Scientist: The target is a bacterial intracellular proteinase inhibitor BsuPI domain-containing protein: MNIMLFLGFLTFLYGSDNNQDLLEIDLRERLVNDNQIRIVVQIDNNSKREISKLDGFLLQINNKGNVISEKRITFLELADGVLKPKKSVSKFIVFPLNQTRPDRYEFYVGKVRFRNDYRVYTYHPAIGFYRVD

The starting nanobody, numbered sequentially along its chain, is: QVQLVESGGGLVQPGGSLRLSCAASGFDLSDSIMNWYRQVPGQGLEWVTSIFPDGIRPYADSVKGRFTVSRDNPKSTVSLQMNSLKPEDTGVYYCMALEFLPFVRLHWGQGTQVTVSS

Computed backbone of the complex, before any changes:
């Protein structure tokens, strides 16, 4: 049970093992029942800053590489408080389970804002935070 | 409506070169983060490279020194020059655009096949 989760997490870290990820993004697949799968997106704040706005997109991709679903996830809005350094937020989306060929899931950060900062950023694992306004 | 159309894929021998093109319409790509991903059969999508509005161009370790991404804003195109191709570069290559203002939007192309084989 737990081995599959750790292998997925280790594979992500192994692909960026010489990079200090300011946001650590982890996707976990959990069967809900015979017809449904839950995709949990966890984001760890490894930066030194408090995050006040955080959203992104969860994509469902079939075995041919086509994006078949795109779901916005909002982790934090202005009124929700902040994601402090060394803390995490999680959200999930439930999808129909593909019985014959498993789908793949990818997550991409949308907007990031920091507490008391008017600037709007995004996050890319290869470069960190990038100002987009 | 937004459209991304990849072209330039094909069959090439190991050590050869290909140049992929991504034609964008329906949005201004100059303020977007433009990306190349590849789908290798039996594996997930692999990020290949990005080109940012200010010209930053990170590459995956597996392609550094062999691939070069560029952007031609007047022609609304992004290109991927692929040199010293290896069999493991085989896959479907996708162009992807991220827009941020006024809203975050994500656009995918249909993909172009690259096959590196003797």
């Amino acid at each position: 049970m737990n081995i599959m989760l750790f292998l997925g997490f280790l594979t992500f870290l192994y692909g960026s093992d010489n990079n200090q990820d300011l946001l650590e993004i982890d996707l976990r697949e959990r069967l809900v029942n015979d017809n449904q799968i839950r995709i949990v997106v966890q984001i760890d704040n490894n930066s030194k800053r408090e995050i006040s706005k955080l959203d992104g997109f969860l994509l469902q991709i079939n075995n041919k590489g086509n994006v078949i679903s795109e779901k916005r996830i909002t982790f934090l809005e202005l009124a929700d408080g902040v994601l402090k350094p060394k803390k995490s937020v999680s959200k999930f989306i439930v999808f129909p389970l593909n019985q014959t060929r498993p789908d793949r899931y990818e997550f991409y950060v949308g907007k990031v804002r920091f507490r008391n900062d008017y600037r709007v950023y995004t996050y890319h694992p290869a470069i960190g935070f990038y100002r987009v306004d | 409506q937004v459209q991304l159309v990849e072209s330039g894929g094909g069959l090439v021998q190991p050590g050869g070169s290909l140049r992929l093109s991504c034609a964008a319409s329906g949005f201004d790509l100059s303020d977007s983060i433009m990306n190349w991903y590849r789908q290798v059969p039996g594996q997930g999508l692999e990020w290949v490279t990005s080109i940012f509005p200010d010209g930053i161009r990170p590459y995956a370790d597996s392609v550094k020194g062999r691939f070069t991404v560029s952007r031609d804003n007047p022609k609304s195109t992004v290109s991927l020059q692929m040199n010293s191709l290896k069999p493991e570069d085989t896959g479907v290559y996708y162009c992807m655009a991220l827009e941020f203002l006024p809203f975050v939007r994500l656009h995918w192309g249909q993909g172009t096949q690259v096959t590196v084989s003797s």

Colleague: None of these binders has been made or tested; every structure and binding effect is a prediction.

Scientist: The binder's V104, in CDR3, rests against target F57, G110 and K111, with a backbone hydrogen bond to R72. Does V104F bring stronger binding?

Colleague: Yes, predicted binding strengthens, making this the best design so far. F104 leaves F57 but keeps the other contacts and reaches target V120 and V132. The larger ring probably covers hydrophobic surface that valine cannot span.

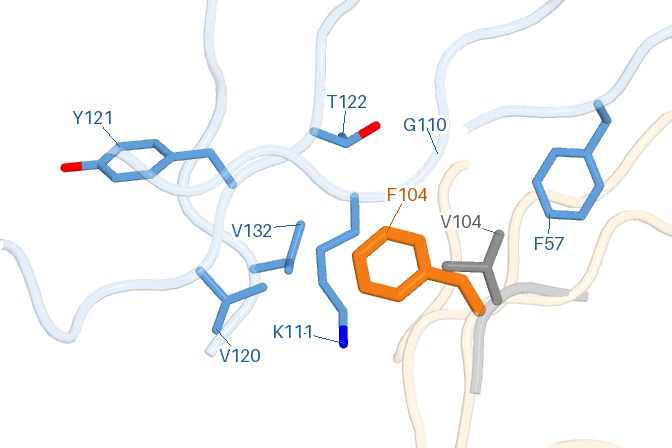
V104F near target G110, K111, V120 and V132, with the old side chain gray, the new one orange and target residues blue. Each close-up shows one of several predicted models, with close polar atoms joined by dashes; the text goes by what most predictions agree on, which may be fewer bonds.

Scientist: The binder's nearby F100 touches target V132. Which direction does binding move with F100W?

Colleague: Sharply downward, in the prediction. W100 adds target G110 and T122, but the binder's F104 loses K111 and its bond to R72. Tryptophan may crowd its neighbor.

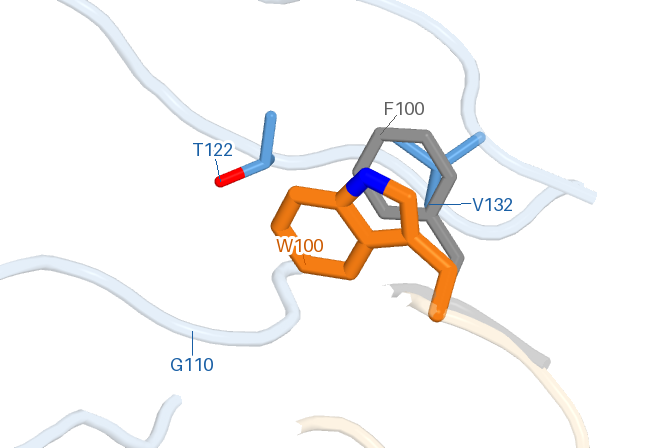
F100W beside target G110, T122 and V132.

Scientist: In CDR2, the binder's D54 lies against target Y130 and hydrogen-bonds to it. Could D54F cost some grip?

Colleague: Yes, the modelled grip loosens greatly. F54 only grazes Y130, and the binder's S50 loses its hydrogen bond to target H124. A ring apparently cannot replace the aspartate's polar pairing.

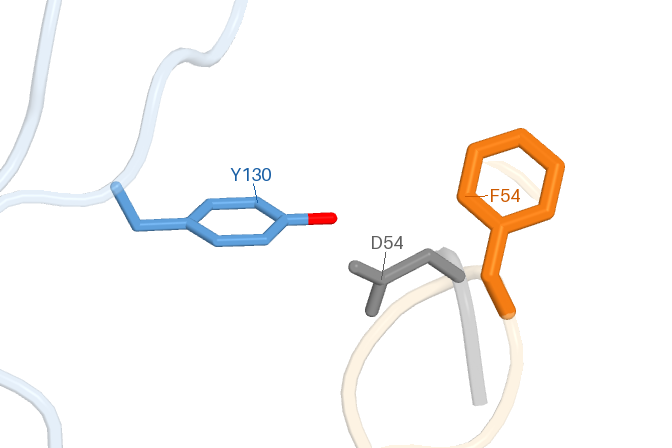
D54F beside target Y130.

Scientist: Back on the V104F design, binder R57 and P102 have no steady contacts, while F100 and F104 meet at target V132. With R57T+F100E+P102L+F104P, would binding suffer?

Colleague: Yes, it is predicted to suffer badly, and no reliable bound arrangement emerges. Replacing both rings with a charge and a proline may undo the hydrophobic packing, but no mutation can be singled out.

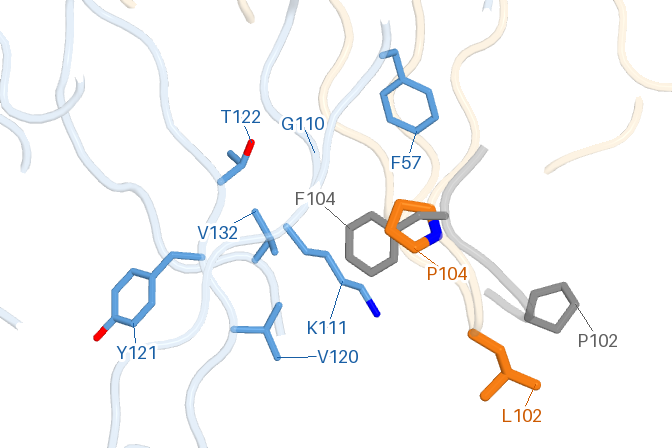
F104P and P102L near target F57, G110, K111, V120 and V132.

Scientist: The binder's L106, in CDR3, sits against target F57, L59 and Y108. Does L106N strengthen binding?

Colleague: No, computed binding weakens greatly. N106 retains only F57. A polar amide likely suits this greasy patch of the target's strands poorly.

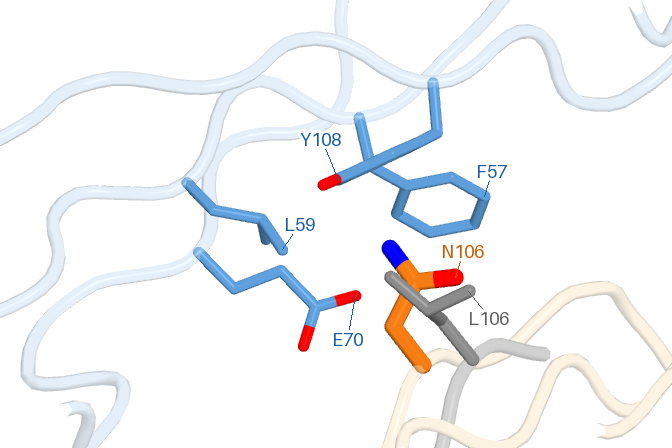
L106N near target F57, L59 and Y108.

Scientist: Beside the binder's F100 and F104, which share target V132, its L101 has no steady partner and R105 brushes target F57. Which way does binding move with F100N+L101T+F104P+R105K?

Colleague: Far downward, by prediction, with no dependable placement on the target. Both rings disappear again, a plausible cause that this combination cannot isolate.

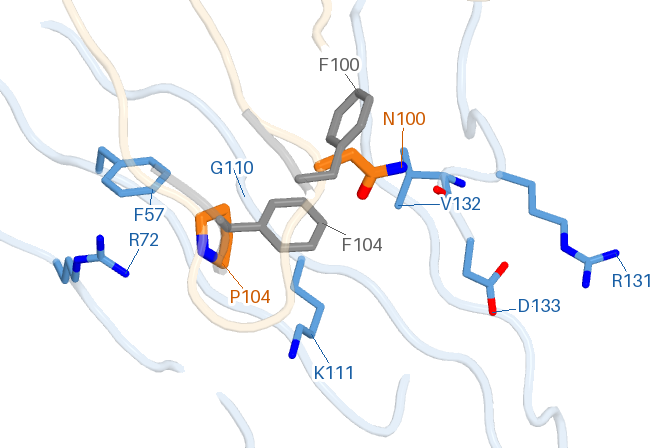
F104P and F100N overlaid on the earlier pose, near target F57, R72, K111 and V132.

Scientist: The binder's P53, in CDR2, leans on target Y130. Could P53K loosen the grip?

Colleague: Yes, the predicted loss is large. K53 forms a backbone hydrogen bond to Y130 and bonds to the backbone of target V132, yet the binder's F104 loses K111 and V120. The new bonds may not repay that packing, or the loss of proline's rigidity.

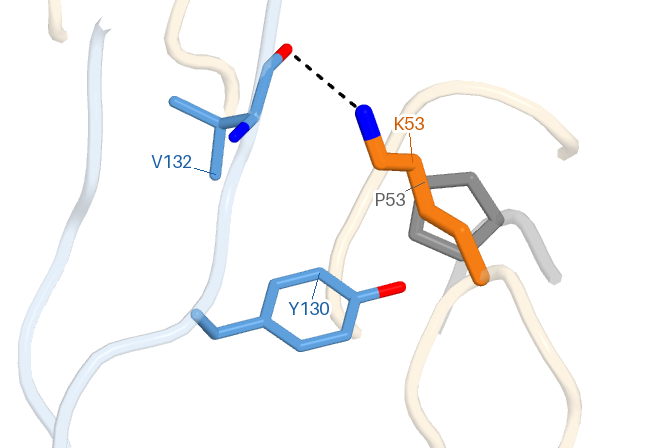
P53K beside target Y130 and V132.

Scientist: Binder L29 and D31, in CDR1, lack steady contacts, as does L101; F100 still touches target V132. With L29I+D31N+F100V+L101F, would binding suffer?

Colleague: No, it is expected to improve, so these mutations join V104F in the best design so far. V100 keeps V132, F101 reaches target V120, V132 and D133, and I29 and N31 remain uninvolved. The added packing at 101 is the likeliest explanation, though the mutations are not separated.

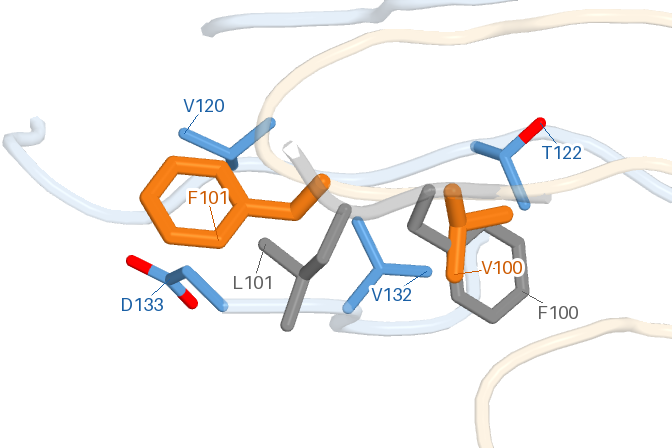
L101F and F100V near target V120, T122, V132 and D133.

Scientist: In that design, binder I33 grazes target T122 and Y130, P53 and D54 hold Y130, and F104 stretches from target F57 to V132. Does I33N+P53S+D54E+F104G give stronger binding?

Colleague: No, predicted binding is far weaker, and the complex is too uncertain to read. Glycine removes the ring at 104 while the Y130 partners also change, so either site could be responsible.

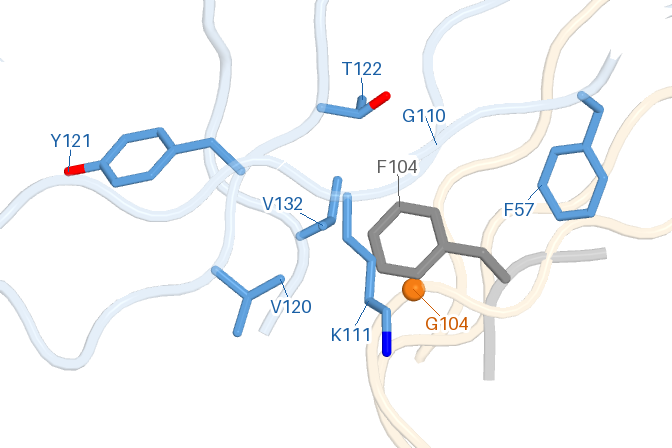
F104G near target F57, G110, K111, V120 and V132.

Scientist: The binder's L106 still contacts target F57, L59 and Y108. Where does binding go with L106Y?

Colleague: Steeply down, in the model. Y106 keeps F57 and Y108 but misses L59, and the binder's F104 loses V120 and its bond to R72. Asparagine also misses L59, suggesting that leucine's shape matters along with its hydrophobicity.

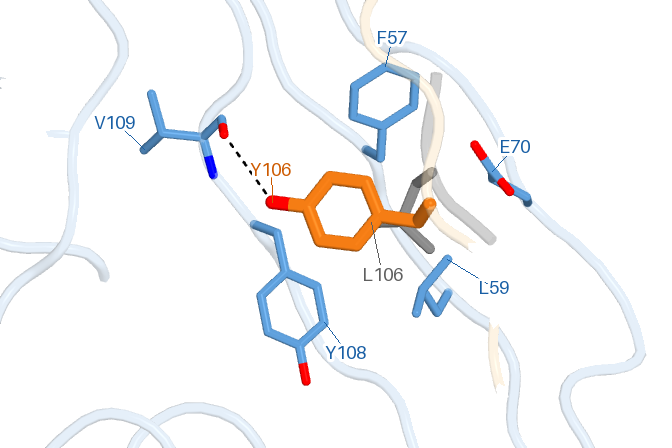
L106Y near target F57, L59 and Y108.

Scientist: The binder's I33 only skims target T122 and Y130. Could I33R cost any grip?

Colleague: Yes, a great deal is predicted to go, and no trustworthy pose remains. Such light contacts do not explain that; perhaps a long, charged side chain cannot be accommodated there.

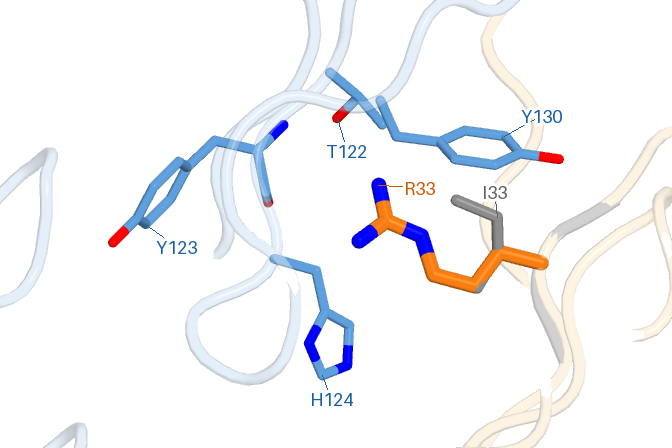
I33R overlaid on the earlier pose, near target T122, H124 and Y130.

Scientist: The binder's S50, in CDR2, hydrogen-bonds to target H124. If S50L were made, would binding suffer?

Colleague: Yes, severely, according to the prediction. L50 touches H124 without the hydrogen bond, while binder F52 loses H124 and binder P58 loses target A126. A small hydroxyl probably satisfies the histidine while leaving its neighbors room.

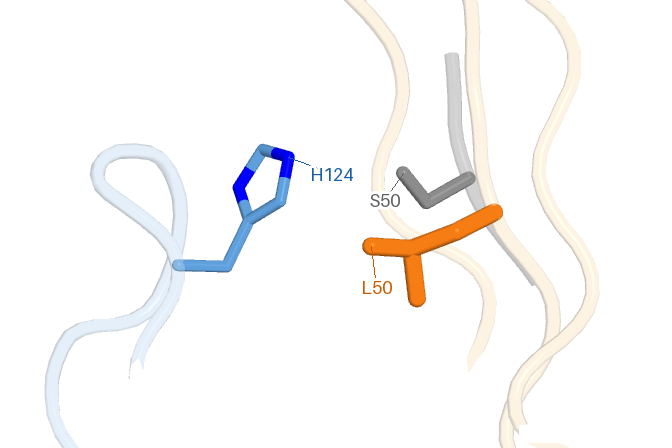
S50L beside target H124.

Scientist: Binder F52 contacts target H124, I127 and Y130, and I56 brushes the latter two. Binder V100 and F101 share target V132. Does F52Y+I56D+V100L+F101I strengthen binding?

Colleague: No, computed binding falls heavily, with no convincing docked structure. Added polarity near I127 or losing the ring at 101 could contribute, but their effects are entangled.

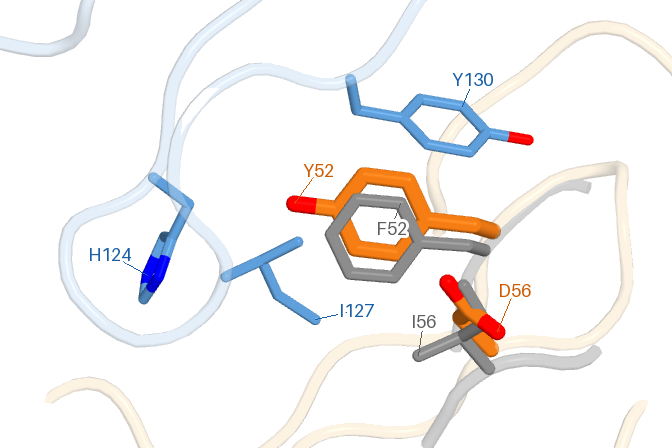
F52Y and I56D near target H124, I127 and Y130.

Scientist: The binder's R105 makes only glancing contact with target F57. Which direction does binding take with R105K?

Colleague: Predicted binding stays about flat, so R105 is retained. K105 grazes F57 in the same way. Trading one positive side chain for another probably matters little at so marginal a contact.

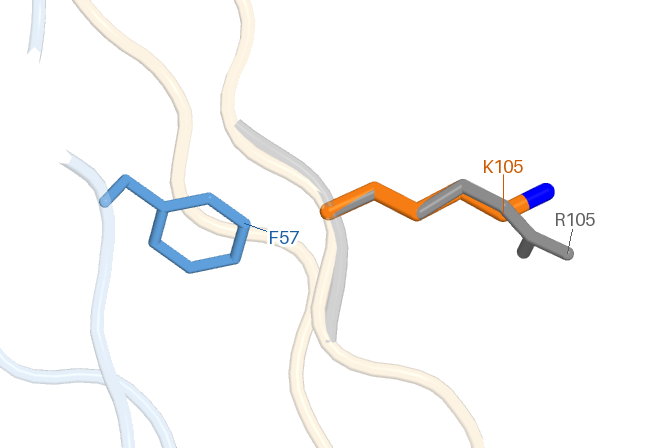
R105K beside target F57.

Scientist: Binder F52 and P53 both meet target Y130, while F101 and F104 share target V120 and V132. Could F52Y+P53R+F101I+F104P weaken the grip?

Colleague: Yes, the modelled grip is far looser, and the binder sits differently. Y52 hydrogen-bonds to the backbone of target R131, P104 touches target T122, and R53 and I101 find no steady partners. Disturbing both loops together may leave too little to hold the original orientation.

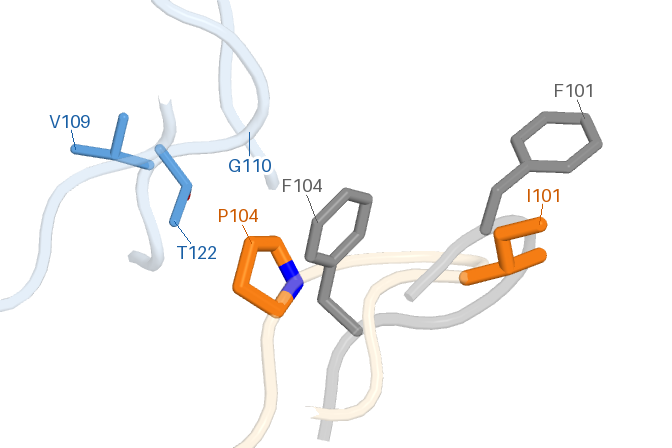
F104P and F101I near target V109, G110 and T122, with the earlier binder overlaid on the variant's pose.

Scientist: Binder S50 bonds to target H124, P53 rests on target Y130, and F101 and F104 cover target V120 and V132. With S50K+P53K+F101Y+F104D, would binding suffer?

Colleague: Yes, the expected drop is large, and where the binder sits is uncertain. P53K is unfavorable alone, and aspartate at 104 would face hydrophobic surface, though each mutation's share is unknown.

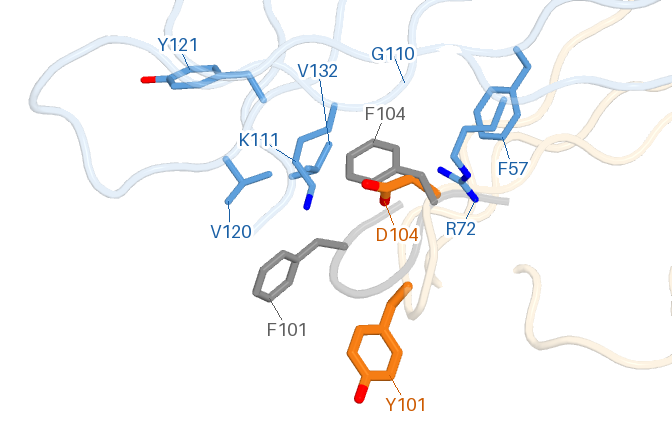
F104D and F101Y overlaid on the earlier pose, near target F57, K111, V120 and V132.

Scientist: Which design comes out best overall?

Colleague: The one carrying L29I+D31N+F100V+L101F+V104F, with a confidently modelled interface and much stronger predicted binding than the start: QVQLVESGGGLVQPGGSLRLSCAASGFDISNSIMNWYRQVPGQGLEWVTSIFPDGIRPYADSVKGRFTVSRDNPKSTVSLQMNSLKPEDTGVYYCMALEVFPFFRLHWGQGTQVTVSS

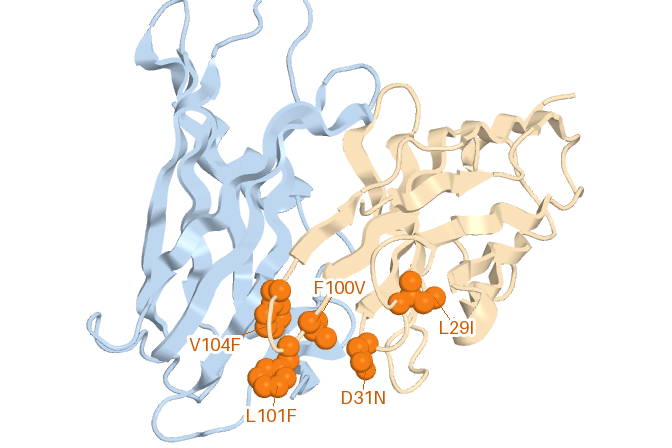
The final complex, with the target pale blue, the binder pale orange and the side chains that differ from the start as orange spheres.

Scientist: What does this target want from a binder?

Colleague: The predictions favor hydrophobic CDR3 side chains of the right size. Phenylalanine at 104 spans the target from F57 to V120 and V132, and is the only gain shown by a lone mutation. Phenylalanine at 101 and valine at 100 share that patch, with support only as part of a combination. Leucine at 106 fits target F57, L59 and Y108.

In CDR2, they favor a small hydrogen-bonding serine at 50 for target H124, and proline at 53 and aspartate at 54 for Y130, with F52 lying against both target residues. The binder's framework contributes too, though no round varies it: Y37 and W108 meet target Y108, W47 meets H124 and A126, and Y94 bonds to the backbone of K64 and G65.

The predictions argue against tryptophan at 100, asparagine or tyrosine at 106, bulky hydrophobic replacements at 50 or 54, and long positive side chains at 33 or 53. Every combination that removes the ring at 104 also fares poorly, and new contacts are a doubtful bargain when a neighbor loses its own.